A nanobody against a bacterial nucleotidyl transferase domain protein

The starting design is a 116-residue nanobody that sets all three of its CDR loops against a bacterial polymerase nucleotidyl transferase domain-containing protein. All structures and binding effects here come from computation, not measurement.

Target sequence: MLTPEERTSLDLIRAELEALLAPRRPRLILFGSKARNEETPDSDTDVAIIVPGLDRTLRQKIIEIIVRIEVERVTPLSTLILDAEEFERLKRRERRLALDIEREGIPL

Starting design: EVQLVESGGGLVQPGRSLTLSCAASGFNFRLTIFGWYRQAPGKQRELVAAIKGSLTLYADSVKGRFTISRDNAKNSIYLQMNSLRPEDTALYYCAAVRSHYHKKYWGQGTQVTVSS

Computed backbone of the complex, before any changes:
Amino acid sequence: MLTPEERTSLDLIRAELEALLAPRRPRLILFGSKARNEETPDSDTDVAIIVPGLDRTLRQKIIEIIVRIEVERVTPLSTLILDAEEFERLKRRERRLALDIEREGIPL
Amino acid sequence: EVQLVESGGGLVQPGRSLTLSCAASGFNFRLTIFGWYRQAPGKQRELVAAIKGSLTLYADSVKGRFTISRDNAKNSIYLQMNSLRPEDTALYYCAAVRSHYHKKYWGQGTQVTVSS
């Protein structure tokens, strides 16, 4: 389960990513133990960020937004940034991580 | 208990280099985001660089001149500052963010002065 502080940070991240990416829309998906309600106090907050048309420059800009908010708001996240086409390919190849995100993920 | 201790500051001429070190005791480096901040007189404290695992972030004003790095075996974080300018003059702070405590920790700062 996300804390209120983590929820606020993710809302801020989503807002900045939407502004950066317009008209493209990112998908932010909680996955892992917190999505399965299996978290311990030591559990990471695993978030997948699926981005249409992701390239190296855009990836770096997204990382900078995320890390800045994590540090400023004291809410470290474990983020996985994937191109939307690549995510679909991983699902078709039945890769475990992509299937876990699809099956267990909670859209944010 | 946790502790952050900066060192390596000093007076240097423009165009020269300086390496700051931060001894970070009591942190789980895997779970911690480390950063360098600076505060010039009369200015707000600003993020200079951050490191999270292998991922690095730099302020635009230092990009290409400064490099953040870490040595997990020595529990240390470094800021290599090249091509220093007078506007880099500031008190530099090491900072850490821990996931389990949702708390930012600060060192005491080390002064960097860039002047002719």
């Amino acid at each position: 389960m996300l804390t209120p502080e983590e929820r606020t940070s993710l809302d801020l991240i989503r807002a900045e990513l939407e502004a950066l990416l317009a008209p493209r829309r990112p998908r932010l998906i909680l996955f892992g133990s917190k999505a399965r309600n299996e978290e311990t106090p030591d559990s990471d907050t695993d978030v997948a960020i699926i981005v249409p048309g992701l390239d190296r420059t855009l990836r770096q800009k997204i990382i900078e937004i995320i890390v800045r908010i994590e540090v400023e708001r004291v809410t470290p996240l474990s983020t996985l940034i994937l191109d939307a086409e690549e995510f679909e390919r991983l699902k078709r190849r039945e890769r475990r991580l992509a299937l876990d995100i699809e099956r267990e993920g909670i859209p944010l | 208990e946790v502790q952050l201790v900066e060192s390596g500051g000093g007076l240097v001429q423009p165009g020269r280099s300086l390496t700051l070190s931060c001894a970070a005791s009591g942190f789980n480096f895997r779970l911690t985001i480390f950063g360098w901040y600076r505060q010039a007189p009369g200015k707000q404290r600003e993020l200079v660089a951050a490191i999270k695992g292998s991922l690095t972030l730099y302020a635009d004003s230092v990009k290409g001149r400064f490099t953040i790095s870490r040595d997990n075996a020595k529990n240390s974080i470094y800021l290599q500052m090249n091509s220093l300018r007078p506007e880099d003059t500031a008190l530099y702070y090491c900072a850490a963010v821990r996931s389990h405590y949702h708390k930012k920790y600060w060192g005491q700062g080390t002064q960097v002065t860039v002047s002719s």

Numbering is sequential along each chain, with no antibody scheme. The binder's CDR1 and CDR2 lie against a target helix carrying I63, V67 and V71, while CDR3 reaches the target loops around D42 and P76.

The first trial is I33F+S99D. The binder's I33, in CDR1, rests against target E70, V71 and P76, and S99, in CDR3, also touches P76. The variant is likely a poorer binder than the start and is dropped. It has no reliable pose, and neither mutation can be blamed separately.

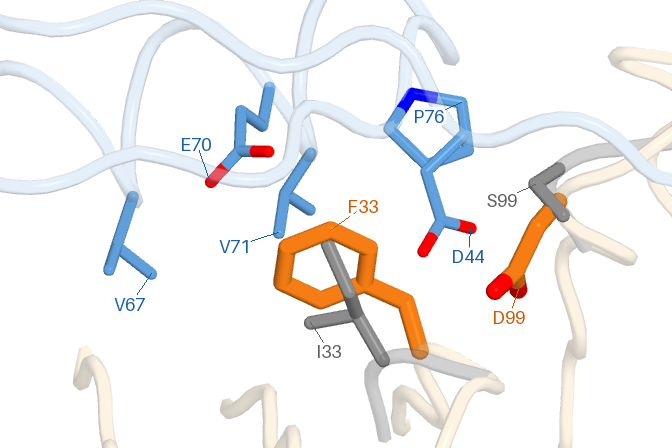
I33F+S99D near target D44, E70, V71 and P76, with old side chains gray, new ones orange and target residues blue. The close-ups each come from a single predicted structure, whose polar contacts are dashed; only those that persist from model to model count as bonds in the text.

Next comes L57R+K104F. The binder's L57, in CDR2, lies against target V67 and R68, while K104, in CDR3, touches target V74 and hydrogen-bonds to the V71 backbone. This variant is predicted to engage the target less tightly than the start. Its placement is uncertain, though phenylalanine's side chain cannot supply lysine's hydrogen bond, and arginine might repel target R68.

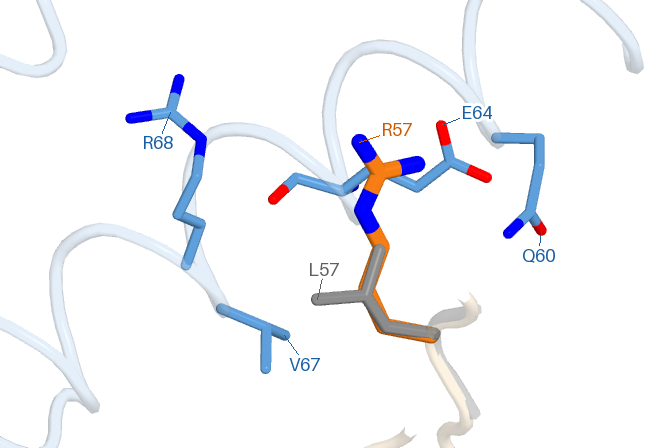
L57R, laid onto the earlier design's pose, near target Q60, E64, V67 and R68.

I33W changes only the isoleucine facing target E70, V71 and P76. With it, the modelled binder appears to bind less tightly, so the start stays. No dependable pose emerges, but tryptophan may be too bulky for this spot.

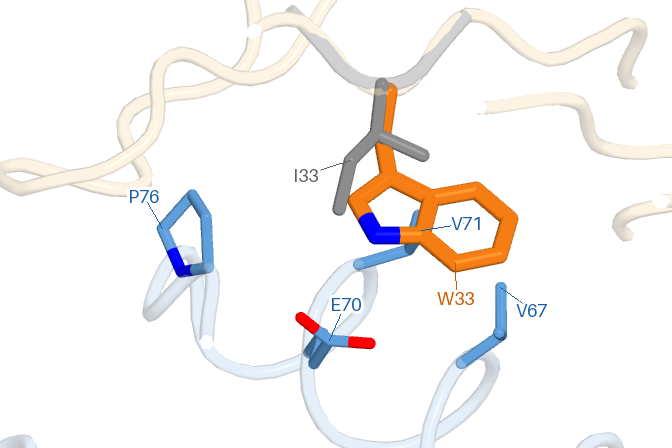
I33W, laid onto the earlier design's pose, near target V67, E70, V71 and P76.

L55D replaces a CDR2 leucine that touches target I63. This is likely a far better binder, and it becomes the best design so far. Aspartate still touches I63, and the binder's neighboring T56 gains a backbone hydrogen bond to target Q60. A shorter, polar side chain may let the loop settle against the helix.

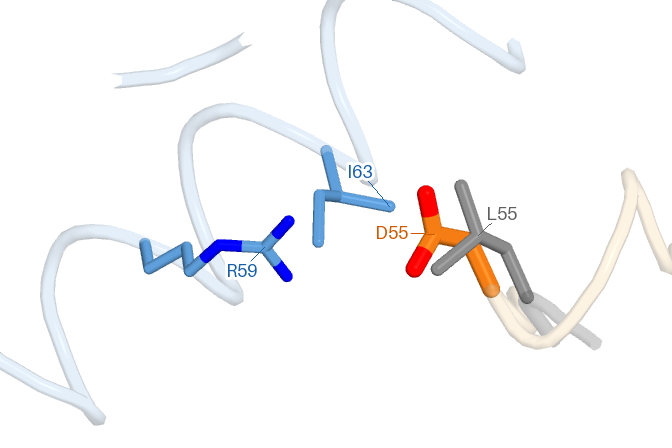
L55D beside target R59 and I63.

On that background, S99K replaces the serine next to target P76. The binder is predicted to engage the target more tightly, and the mutation is kept. K99 forms a salt bridge with target D44, while the binder's R30 loses its own bridge to that residue and V97 gains contact with target V71. Lysine at 99 may be the better-placed partner for this acidic loop.

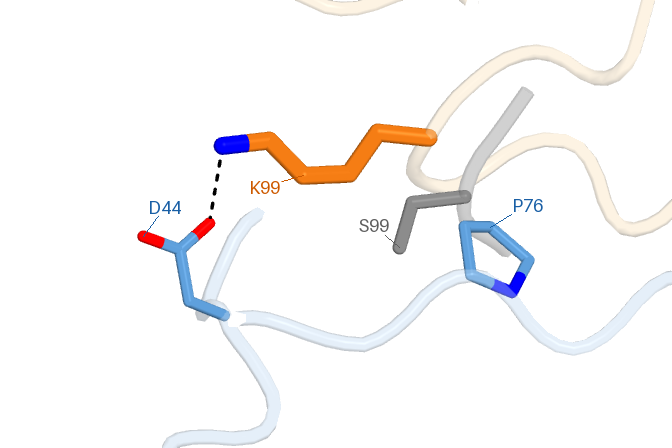
S99K beside target D44 and P76.

I33L swaps the isoleucine, now touching target E70 and V71, for its isomer. The modelled binder appears to bind far less tightly, so I33 stays. Leucine touches the same residues and the binder's L47 reaches V71, but three binder-to-target contacts vanish: Y37 with V71, K52 with V67, and the T56 hydrogen bond to Q60. Moving one side-chain branch seems to change how the whole binder sits.

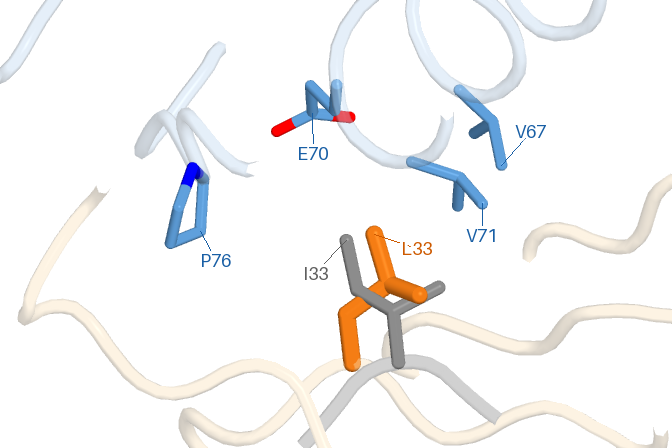
I33L beside target V67, E70, V71 and P76.

Y101T+H102K alters CDR3, where Y101 has no lasting target contact and H102 only grazes target V74. The result is likely a better binder, and both mutations carry forward. T101 remains out of contact, while K102 forms a salt bridge with target E6 and touches P76. The binder's K99 shifts its packing from target D44 to P76. The new bridge plausibly outweighs repulsion from nearby target K34, although neither mutation is tested alone.

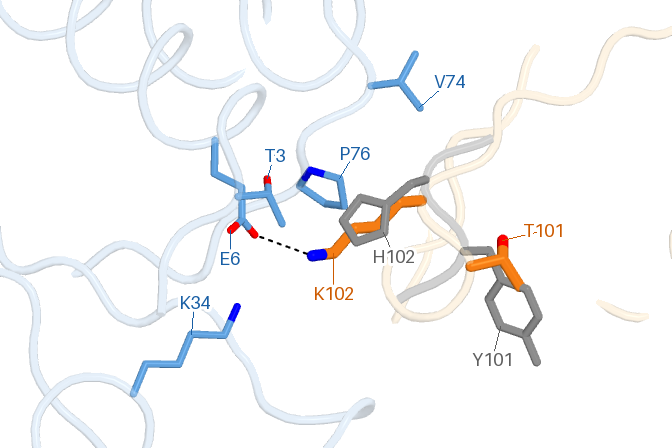
Y101T+H102K with target E6, K34, V74 and P76.

L57F+V97L enlarges two hydrophobic residues: L57 lies along target E64, V67 and R68, and V97, in CDR3, meets target V71, V74 and P76. The variant is expected to engage the target about as tightly as the best design so far and is not adopted. F57 keeps its partners and the binder's L47 gains target R68 and V71, but L97 loses V71 and the binder's T56 loses its bond to Q60. These changes may cancel.

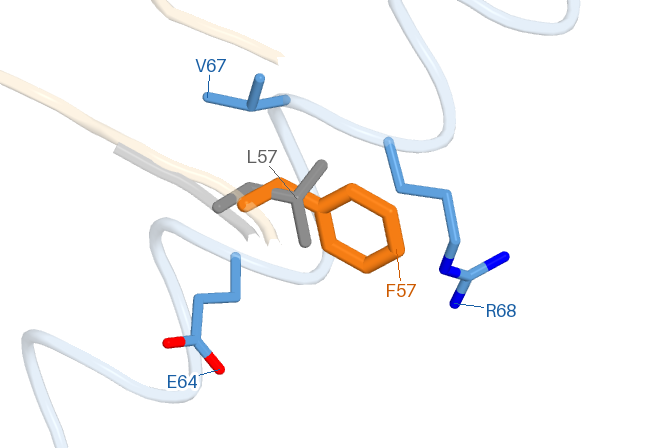
L57F beside target E64, V67 and R68.

In I33F+T56I, the old isoleucine touches target E70 and V71, and the old threonine makes the backbone hydrogen bond to target Q60. The modelled binder appears to bind less tightly, and the pair is dropped. I56 preserves the bond and F33 adds target P76, so the contacts do not explain the decline.

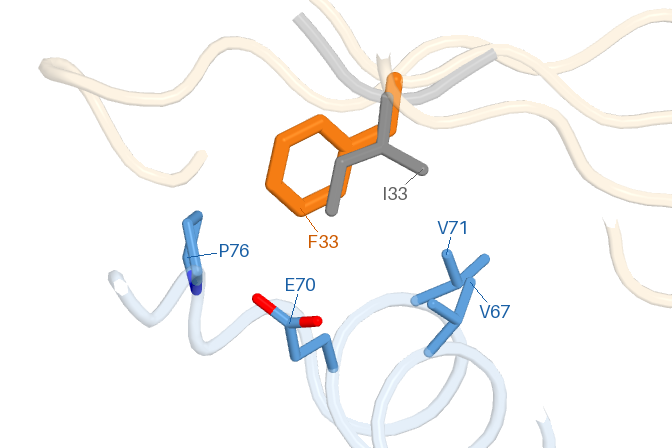
I33F beside target V67, E70, V71 and P76.

L57M revisits the leucine lying along target E64, V67 and R68. This is likely a better binder, and it becomes the best design so far. Methionine keeps all three contacts, and the binder's framework residue L47 gains target R68 and V71. L57F+V97L brought the same gains but lost other contacts; a flexible, unbranched chain may allow this fit without that cost.

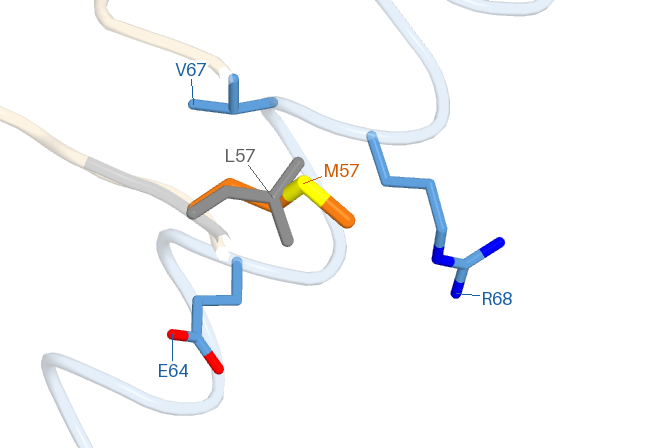
L57M beside target E64, V67 and R68.

Y58L replaces a CDR2 tyrosine that only brushes target E64. The binder is predicted to engage the target about as tightly as before, and Y58 stays. Leucine makes equally little contact, suggesting that this position lies at the margin of the interface.

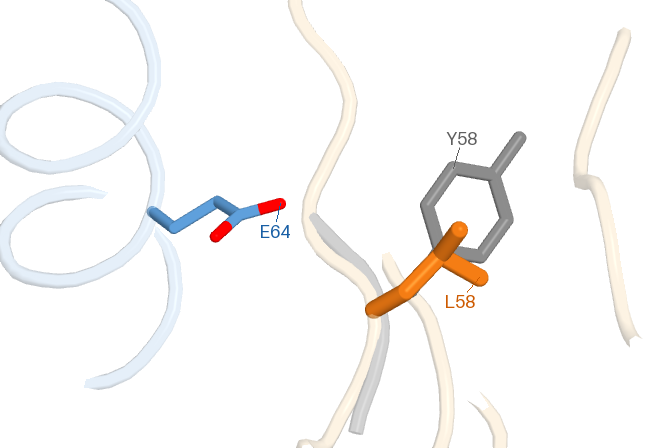
Y58L beside target E64.

K52N changes a CDR2 lysine that touches target V67, forms a salt bridge with E70 and hydrogen-bonds to the L77 backbone. The modelled binder appears to bind about as tightly, and the mutation is not kept. Asparagine makes only a hydrogen bond to E70. Elsewhere, the binder's I33 gains target P76 and K99 loses its bridge to target D44. A neutral polar partner may be enough for E70.

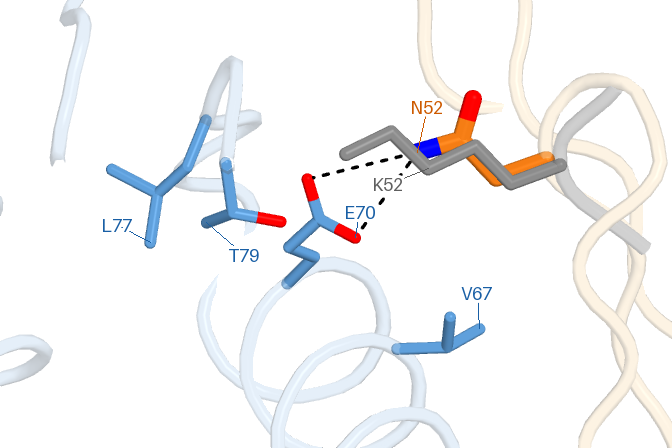
K52N beside target V67, E70, L77 and T79.

K99I replaces the lysine that touches target P76 and pairs with D44. It is likely on par with the best design so far, which stays unchanged. Isoleucine retains only P76, and the binder's K52 loses contact with target V67. Hydrophobic packing against the proline may make up for the missing salt bridge.

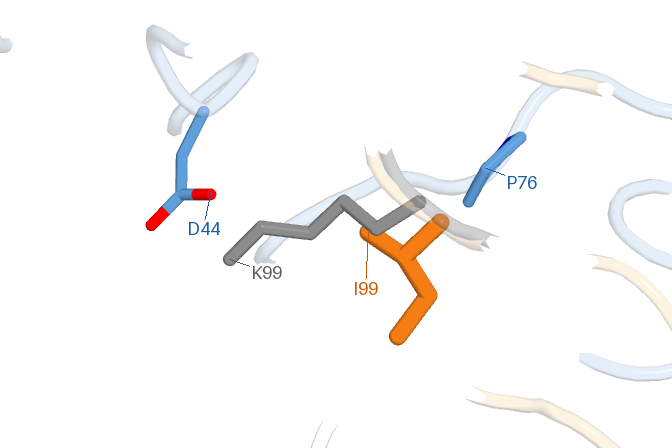
K99I beside target D44 and P76.

T56I+R98K changes the threonine bonded to target Q60 and a CDR3 arginine that skims target P76. The variant is expected to engage the target about as tightly and is set aside. Both contacts persist, as is reasonable for a backbone bond and a glancing touch. This tolerance hints that I33F caused the decline with I33F+T56I.

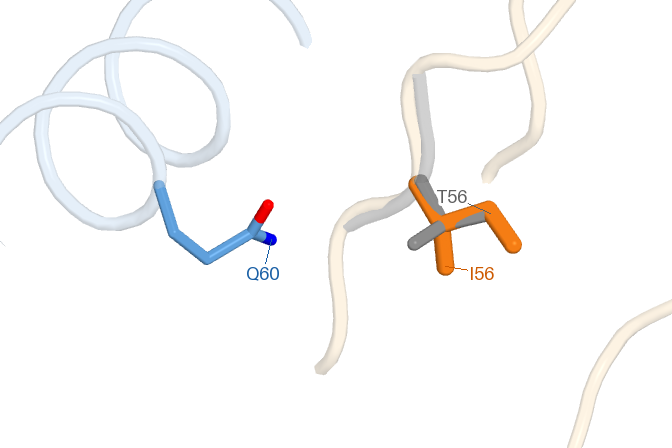
T56I beside target Q60.

V97Y replaces the valine that sits among target V71, V74 and P76. The modelled binder appears to bind far less tightly, so V97 stays. Tyrosine touches only V71, while the binder's I33 loses target E70 and V71 and its Y37 loses V71 too. The large ring probably props the binder away from the helix.

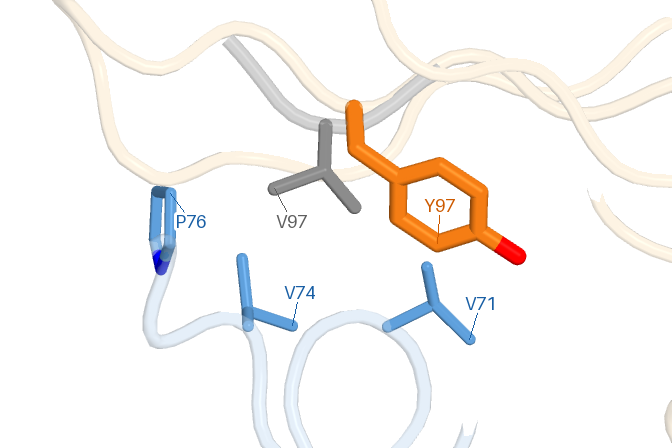
V97Y beside target V71, V74 and P76.

K52H returns to the lysine contacting target V67, E70 and L77. It is likely on par with the best design so far and is not adopted. Histidine touches V67 and hydrogen-bonds to E70, and the binder's I33 gains target P76. As with asparagine, a hydrogen bond seems an adequate substitute for the salt bridge.

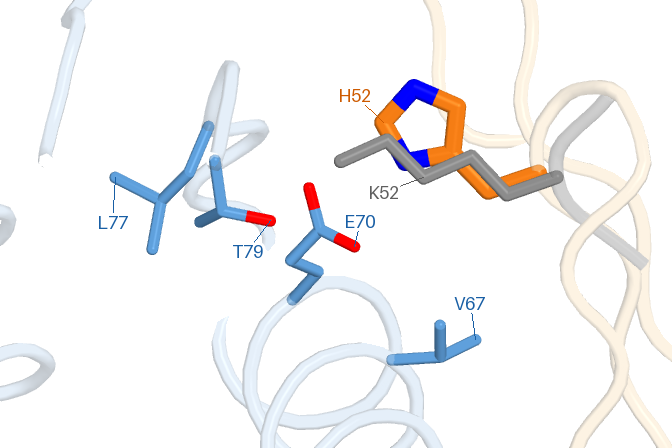
K52H beside target V67, E70, L77 and T79.

R98V replaces the arginine that just reaches target P76. The binder is predicted to engage the target about as tightly, and R98 stays. Valine makes no lasting contact. The binder's I33 gains target P76 and L47 gains target E72, while its K99 and K102 lose P76, an exchange that seems roughly even.

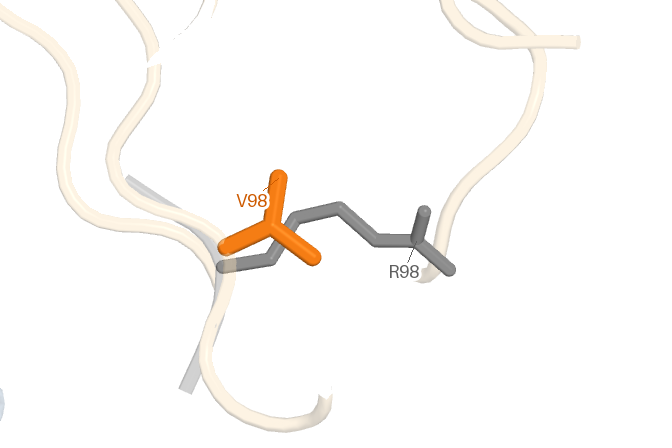
R98V, with no target residue close enough to be drawn.

The best design overall carries L55D+L57M+S99K+Y101T+H102K and is predicted to bind far better than the start, with a confidently modelled interface.

Final design: EVQLVESGGGLVQPGRSLTLSCAASGFNFRLTIFGWYRQAPGKQRELVAAIKGSDTMYADSVKGRFTISRDNAKNSIYLQMNSLRPEDTALYYCAAVRKHTKKKYWGQGTQVTVSS

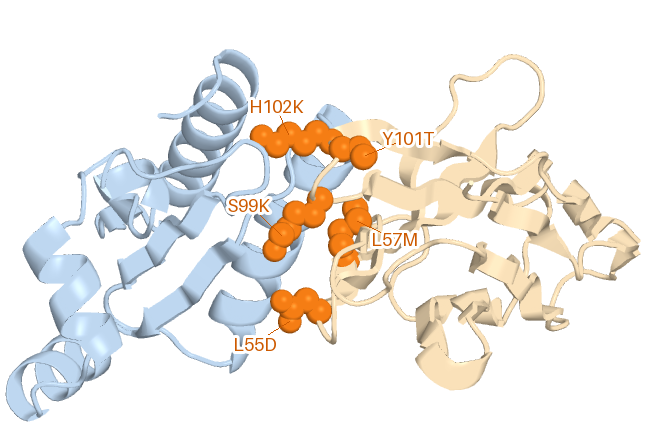
The final complex, with the target pale blue, the binder pale orange and side chains that differ from the start as orange spheres.

The predictions favor a binder that fits compact hydrophobic side chains against target V71, V74 and P76. Isoleucine at binder position 33 and valine at 97 do this, supported by Y37, L47 and K104. They disfavor leucine or aromatic rings at 33, tyrosine at 97, and the pair L57R+K104F. Along the target helix, they favor aspartate at binder position 55, methionine at 57, and an intact backbone hydrogen bond from 56 to target Q60.

Around that core, the predictions favor partners for the target's acidic residues. Binder position 52 accepts lysine, asparagine or histidine opposite E70. Lysine at 102, tested only together with threonine at 101, suits target E6. Lysine at 99 suits target D44, although isoleucine resting on P76 does about as well. Binder positions 58 and 98 tolerate the changes tried and appear to contribute little.